# Recognition of TipA by a nanobody

The site considered here on TipA, an actinomycete helix-turn-helix transcriptional activator, mixes nonpolar side chains with carboxylates and arginines. A binder must cover the nonpolar surface without stripping water from charged groups that it cannot then pair.

Target sequence: MENKPMRIGQVAERTELSIKTIRHYDDVGLVTPSERSGGGFRLYTESDVERLLVIRRMKPLGFTLDEMKQLLESLSILADDAADPLSRTTATEFISACHTRAEDSCNHLRKQLAYAEELTAVLAAPISAEFPAQLRP

Starting nanobody: QVQLVESGGGLVQAGDSLRLSCAASGRSVIILGLGWFRQAPGKERERVASIITFSDKTDYADSVKGRFTISRDNAKRTLYLQMNTLKPEDTAVYYCAAKDLSEEWYWGQGTQVTVSS

The two are predicted to dock like this:
């Protein structure tokens, strides 16, 4: 069956999130598994995985728990053909604000990456590259 | 931009089953919904089945309820339509579709399904 629910180990593999992180997101109400097994195990659907993938992209950019919840709600509103026009406008405005903030955060992260790469290059260089021969015996 | 390619269409007899597949490729974007649409000659394109990405809510046209099943495998970036108990009225070009944040549907090229009596 193509819509078979997934156990947390499969979800971790699909999302590249740790099992601990996925449990934490359930515990705080951010992404709750759609089902539970008869033994109480978390069972996730494809939609649960899609929501986790949105969260995985937002967390490194500094979004708060409430902002992440609001983005997921906004996406659901836009997906719903029956949503009223005011709700759709509010969702679109929030998504637009998230996009602007995400761009700014991405620019900051690019600068940090560039600095990290400078250090990595310096540490790979031979010690004598920074100290001319007169500093070696 | 997601690219959609359908396969699995063909000529079958009434009562037969077919399974359509849709492969998605291209850049990852947020997709609000996935679906199958069809267009018979001289008719407007109609929604057959759809899935809302973030809620798993499915919707089916009344004419196919109980006979067709939409499903997906996002790891393979593939959407499916299982069509059972096919009728001549199901004859159409079937299109895979996705809806992005612009709230407009993107279409594949379509695959022909012909059901003879």
């Amino acid at each position: 069956m193509e819509n078979k629910p997934m156990r947390i180990g499969q979800v971790a593999e699909r999302t590249e999130l740790s099992i601990k992180t996925i449990r934490h997101y359930d515990d705080v109400g951010l992404v709750t598994p759609s089902e539970r097994s008869g033994g109480g195990f978390r069972l996730y659907t494809e939609s649960d995985v899609e929501r986790l993938l949105v969260i995985r992209r937002m967390k490194p950019l500094g979004f708060t728990l409430d902002e992440m919840k609001q983005l997921l709600e906004s996406l659901s509103i836009l997906a719903d053909d029956a949503a009223d026009p005011l709700s759709r406008t509010t969702a679109t405005e929030f998504i637009s604000a998230c996009h602007t903030r995400a761009e700014d955060s991405c620019n900051h992260l690019r600068k940090q990456l560039a600095y990290a790469e400078e250090l990595t290059a310096v540490l790979a260089a031979p010690i004598s590259a920074e100290f001319p021969a007169q500093l070696r015996p | 931009q997601v690219q959609l390619v359908e396969s699995g269409g063909g000529l079958v007899q009434a009562g037969d089953s077919l399974r359509l597949s849709c492969a998605a490729s291209g850049r990852s974007v947020i997709i609000l919904g996935l679906g199958w649409f069809r267009q018979a000659p001289g008719k407007e394109r109609e929604r057959v089945a759809s899935i809302i990405t973030f809620s798993d809510k499915t919707d089916y046209a009344d004419s196919v309820k109980g006979r067709f099943t939409i499903s997906r495998d996002n790891a393979k970036r593939t959407l499916y339509l299982q069509m059972n108990t096919l009728k001549p009225e199901d004859t159409a070009v079937y299109y895979c579709a996705a809806k992005d944040l612009s709230e407009e549907w993107y279409w594949g090229q379509g695959t022909q399904v012909t059901v003879s009596s």

Residues are numbered sequentially along each chain, not by an antibody scheme. All structures and effects on binding are computed, not measured. Each mutant is made from, and compared with, the incumbent, the best design so far.

1. L32N/E103N is predicted to impair binding severely. In the starting nanobody, Leu32 of CDR1 lies against the target's Leu78 and Ala79, while Glu103 of CDR3 forms a salt bridge with target Arg88. The mutant has no reliable bound structure. Asparagine offers neither leucine's nonpolar surface nor glutamate's charge, so either loss could be responsible.

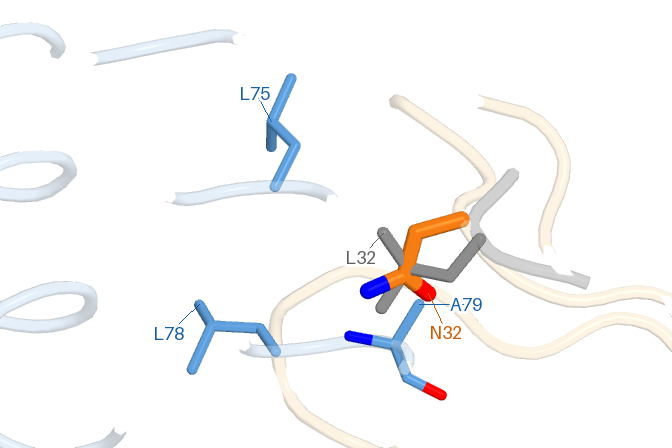
L32N beside target Leu75, Leu78 and Ala79, with the old side chain gray, the new one orange and target residues blue. Only one of the repeated predictions is pictured each time, with dashes for its possible hydrogen bonds; the text follows the consensus of the predictions, so the two can differ.

2. With K99R, predicted affinity falls sharply. Lys99 in CDR3 pairs with the target's Asp81, and arginine keeps the positive charge, yet no dependable complex emerges. The broader guanidinium group may fit these surroundings poorly, but the contacts do not establish a cause.

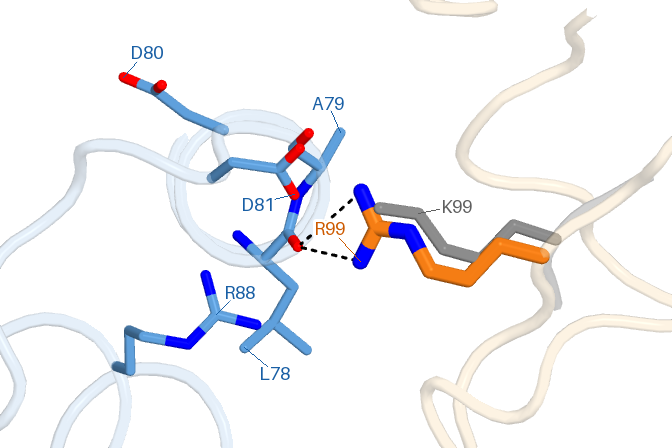
K99R with target Ala79, Asp80, Asp81 and Arg88.

3. F54N ranks far worse. The CDR2 residue Phe54 rests among the target's Glu50, Arg51, Val54 and Leu75, and its backbone hydrogen-bonds to that arginine. Asparagine leaves the binding mode uncertain, probably because a small polar amide cannot cover this nonpolar surface.

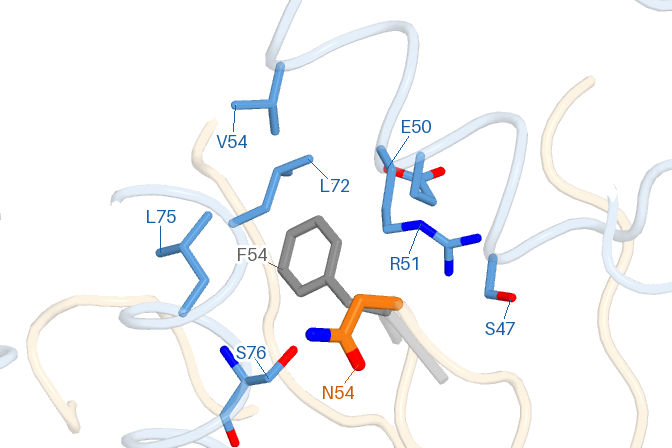
F54N overlaid on the incumbent's pose, near target Glu50, Arg51, Val54 and Leu75.

4. Predicted affinity is much lower for F54Y/S55H/D56T, and the model cannot place this CDR2 mutant with confidence. Tyrosine adds a hydroxyl to the packed ring, and histidine enlarges a serine that only grazes target Ser47. Threonine replaces Asp56, which hydrogen-bonds to the target's Thr45 and Ser47. These effects cannot be separated.

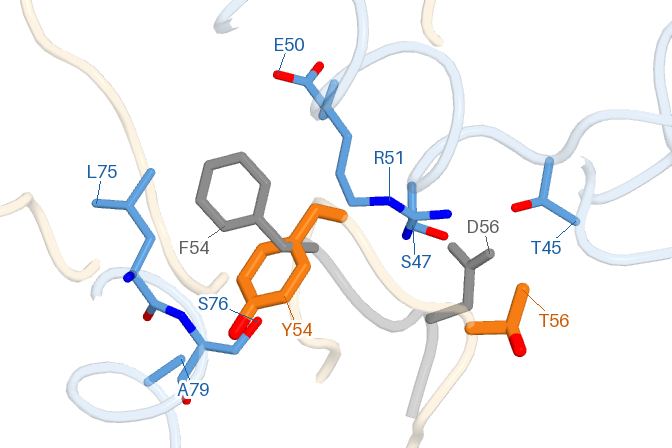
F54Y and D56T overlaid on the incumbent's pose, near target Thr45, Ser47, Arg51 and Leu75.

5. T53H/E103Q is predicted to improve binding and becomes the incumbent. In CDR2, Thr53 simply leans on target Glu50, whereas histidine also hydrogen-bonds to it. In CDR3, Gln103 exchanges the salt bridge with target Arg88 for a hydrogen bond. The nanobody's framework Asn74 also gains a backbone hydrogen bond to target Glu46. The imidazole is a plausible source of the gain, though neither mutation is tested alone here.

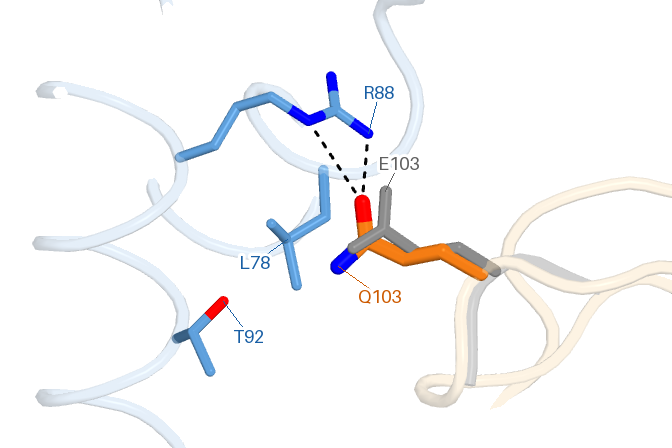
E103Q with target Leu78, Arg88 and Thr92.

6. I52E/H53T/K99R is expected to hurt badly and yields no trustworthy complex. It puts a charge at CDR2 position 52, where isoleucine brushes target Ala79, and removes the histidine that bonds to target Glu50. It also repeats the arginine substitution of mutant 2, so several causes are possible.

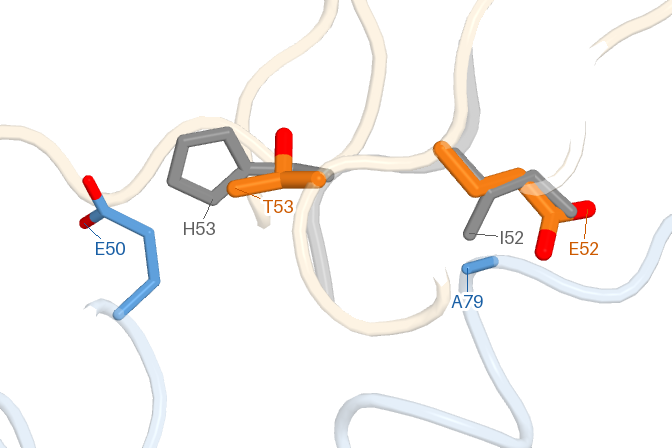
H53T and I52E overlaid on the incumbent's pose, near target Glu50 and Ala79.

7. L32N/F54E/L101F ranks far below the incumbent, with no settled binding mode. The nanobody's well-packed Leu32 and Phe54 both turn polar, and the new glutamate would lie near target Glu50. Leu101 of CDR3 only skims the target's Leu75 and Leu78. Lost nonpolar packing is a likely explanation, although the new phenylalanine may also interfere.

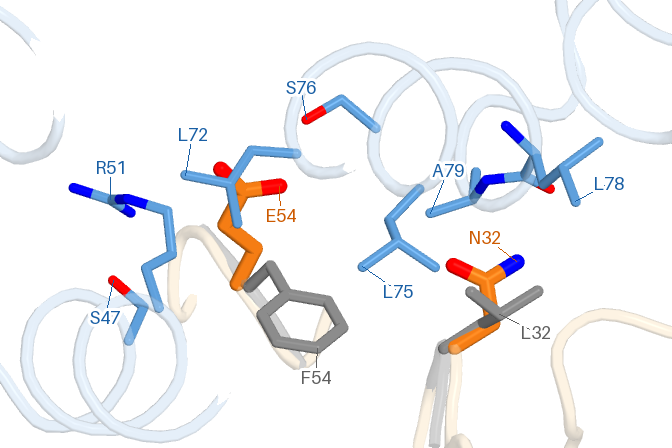
F54E and L32N overlaid on the incumbent's pose, near target Arg51, Leu75, Leu78 and Ala79.

8. G33K leaves predicted affinity essentially unchanged and is not kept. Gly33 in CDR1 makes no lasting contact, while lysine reaches target Asp81 to form a salt bridge. The cost of desolvating and ordering a flexible side chain may cancel the attraction.

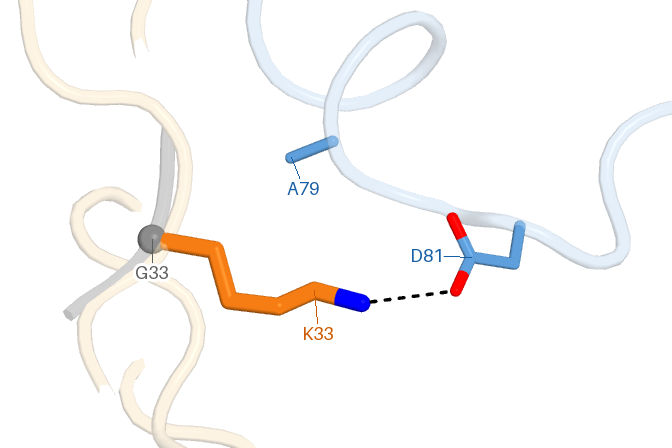
G33K with target Ala79 and Asp81.

9. For I52E/H53T, predicted affinity is lower. The nanobody's Glu52 sits near the like charge of target Asp80, and Thr53 touches target Glu50 without the histidine's hydrogen bond. Either could contribute. The decline is milder than in mutant 6, which differs only by K99R, so that arginine is unfavorable in this background too.

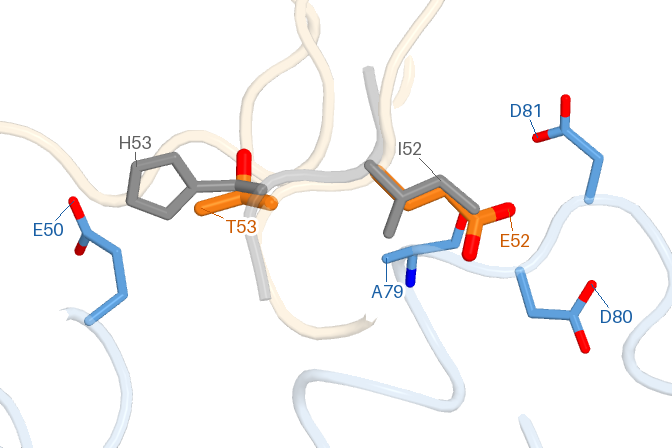
H53T and I52E with target Glu50, Ala79, Asp80 and Asp81.

10. Predicted affinity rises with I30L/G33K/K99R, which becomes the incumbent. In CDR1, Leu30 settles against target Leu75, which isoleucine only grazed. The nanobody's Lys33 and Arg99 both pair with target Asp81, and the arginine also hydrogen-bonds to the backbone of target Ala79. The nanobody's Gln103 shifts its hydrogen bond from target Arg88 to the backbone of target Leu78. Since G33K was neutral and K99R unfavorable earlier, the gain may come from Leu30 or from the combination.

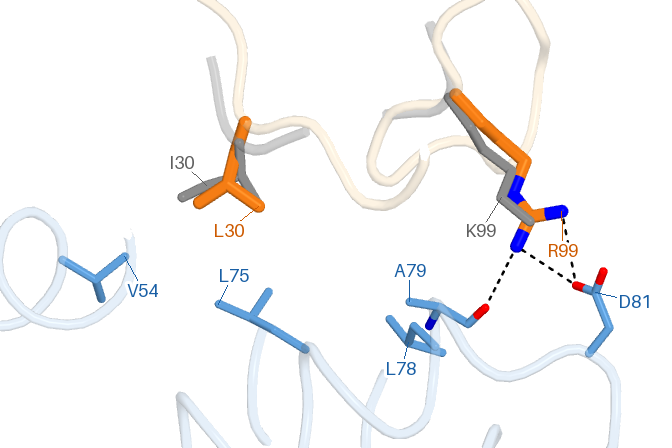
K99R and I30L with target Val54, Leu75, Ala79 and Asp81.

11. L32Y is predicted to impair binding greatly. The nanobody's Leu32 now touches the target's Leu75, Leu78 and Ala79, and tyrosine loses Leu75. Elsewhere in the nanobody, Arg99 releases target Ala79 and Asp81, and Asn74 loses its backbone bond to target Glu46. The larger ring seems to nudge the partners out of register.

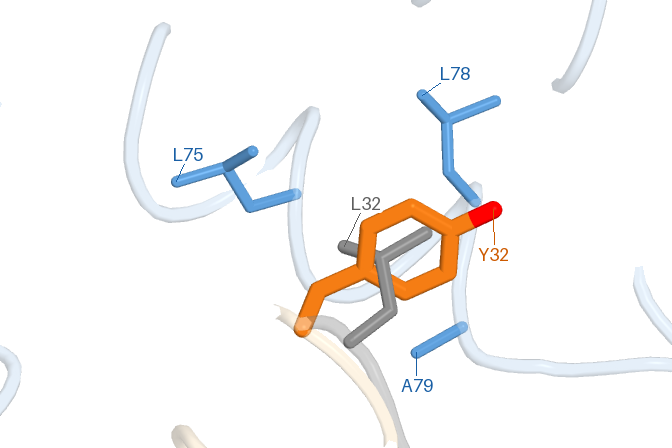
L32Y with target Leu75, Leu78 and Ala79.

12. F54L ranks about level with the incumbent, which stays. Leucine loses contact with the target's Val54 but keeps the packing against its Glu50, Arg51 and Leu75, along with the backbone hydrogen bond. Set beside mutant 3, this suggests that the position needs nonpolar bulk but not necessarily a ring.

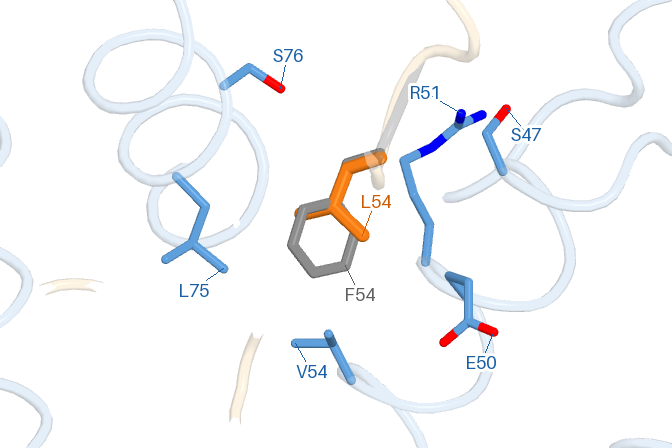
F54L with target Glu50, Arg51, Val54 and Leu75.

13. I52E on its own is expected to help, and it is carried forward. Glutamate lies more fully against target Ala79 than isoleucine did, though it remains near target Asp80. The contacts do not fully explain the gain. Unlike mutant 9, this design retains His53 and carries Lys33 and Arg99, whose charges might offset the repulsion.

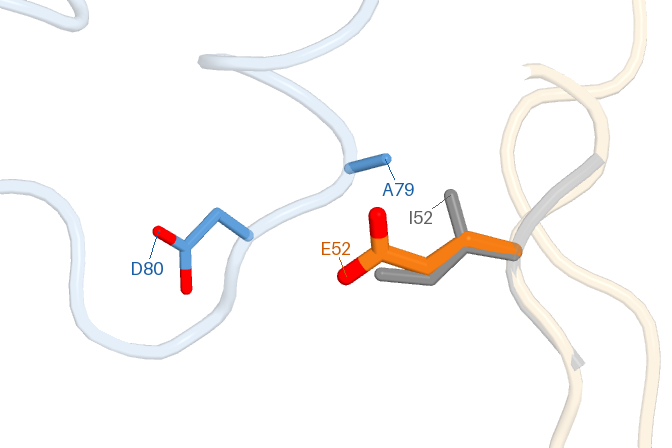
I52E with target Ala79 and Asp80.

14. With H53L/F54G/L101Q, predicted affinity falls steeply and the complex is poorly defined. Leucine cannot make the hydrogen bond from His53 to target Glu50, and glycine removes the packed side chain at nanobody position 54. Glutamine makes position 101 polar, where leucine now rests on target Ile95. Any of these could account for the fall.

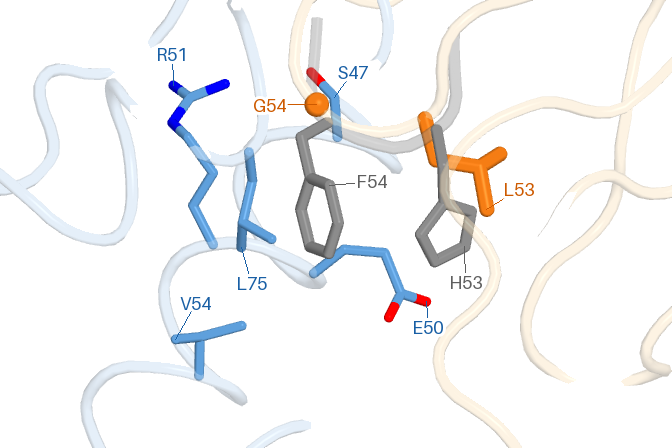
F54G and H53L overlaid on the incumbent's pose, near target Glu50, Arg51, Val54 and Leu75.

15. L32F ranks much worse, and no convincing complex replaces the one in which leucine meets the target's Leu75, Leu78 and Ala79. Phenylalanine lacks tyrosine's hydroxyl yet also fares badly. The size or flat shape of the ring is therefore the likelier problem.

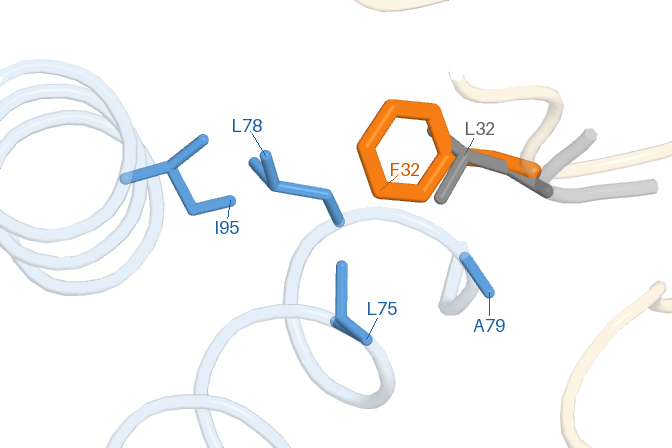
L32F with target Leu75, Leu78, Ala79 and Ile95.

16. K33A/H53T/S55D is predicted to impair binding heavily, leaving the pose in doubt. Alanine gives up the bonds from Lys33 to the target's Asp81 and Ala79 backbone, and threonine forfeits the hydrogen bond to target Glu50. Aspartate adds negative charge near target Ser47, on an already acidic face. No single cause can be assigned.

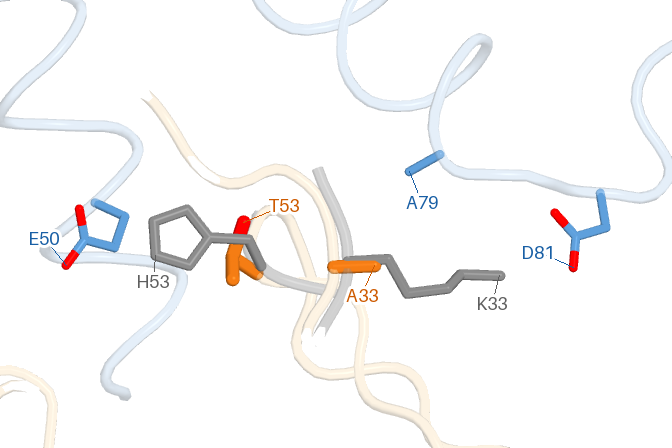
H53T and K33A overlaid on the incumbent's pose, near target Glu50, Ala79 and Asp81.

The best design overall is mutant 13, which carries I30L/G33K/I52E/T53H/K99R/E103Q. It ranks far better than the starting nanobody, and its interface is modelled with confidence.

Final sequence: QVQLVESGGGLVQAGDSLRLSCAASGRSVLILKLGWFRQAPGKERERVASIEHFSDKTDYADSVKGRFTISRDNAKRTLYLQMNTLKPEDTAVYYCAARDLSQEWYWGQGTQVTVSS

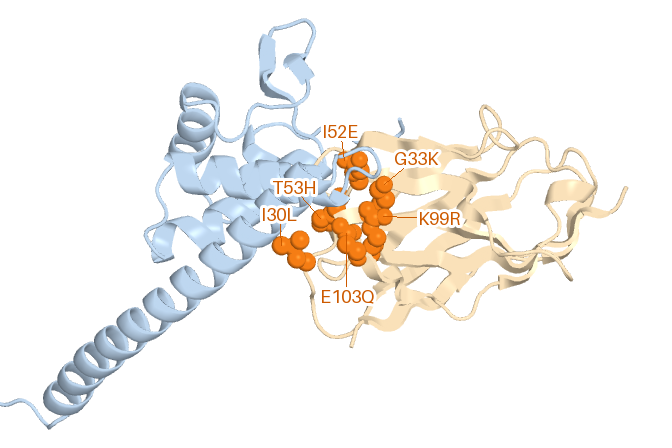
The final complex, with the target pale blue, the nanobody pale orange and the side chains that differ from the start as orange spheres.

The predictions favor a binder that fits nonpolar side chains closely around the target's Leu75. Nanobody position 32 prefers leucine to either aromatic residue tried, while position 54 accepts phenylalanine or leucine. Leucines at nanobody positions 30 and 101 extend the packing over target Leu75 and Ile95.

Around this core, the favored polar groups are His53 toward target Glu50, Asp56 toward target Thr45 and Ser47, and Gln103 toward the backbone of target Leu78. The nanobody's Lys33 and Arg99 engage target Asp81 and the nearby backbone. Most of these assignments rest on combined mutations, and Arg99 and Glu52 appear in improved designs only alongside Leu30, Lys33 and His53.

The predictions argue against rings at nanobody position 32, small polar residues at 54 and, less conclusively, giving up His53. They also caution against judging a charged substitution apart from its neighbors.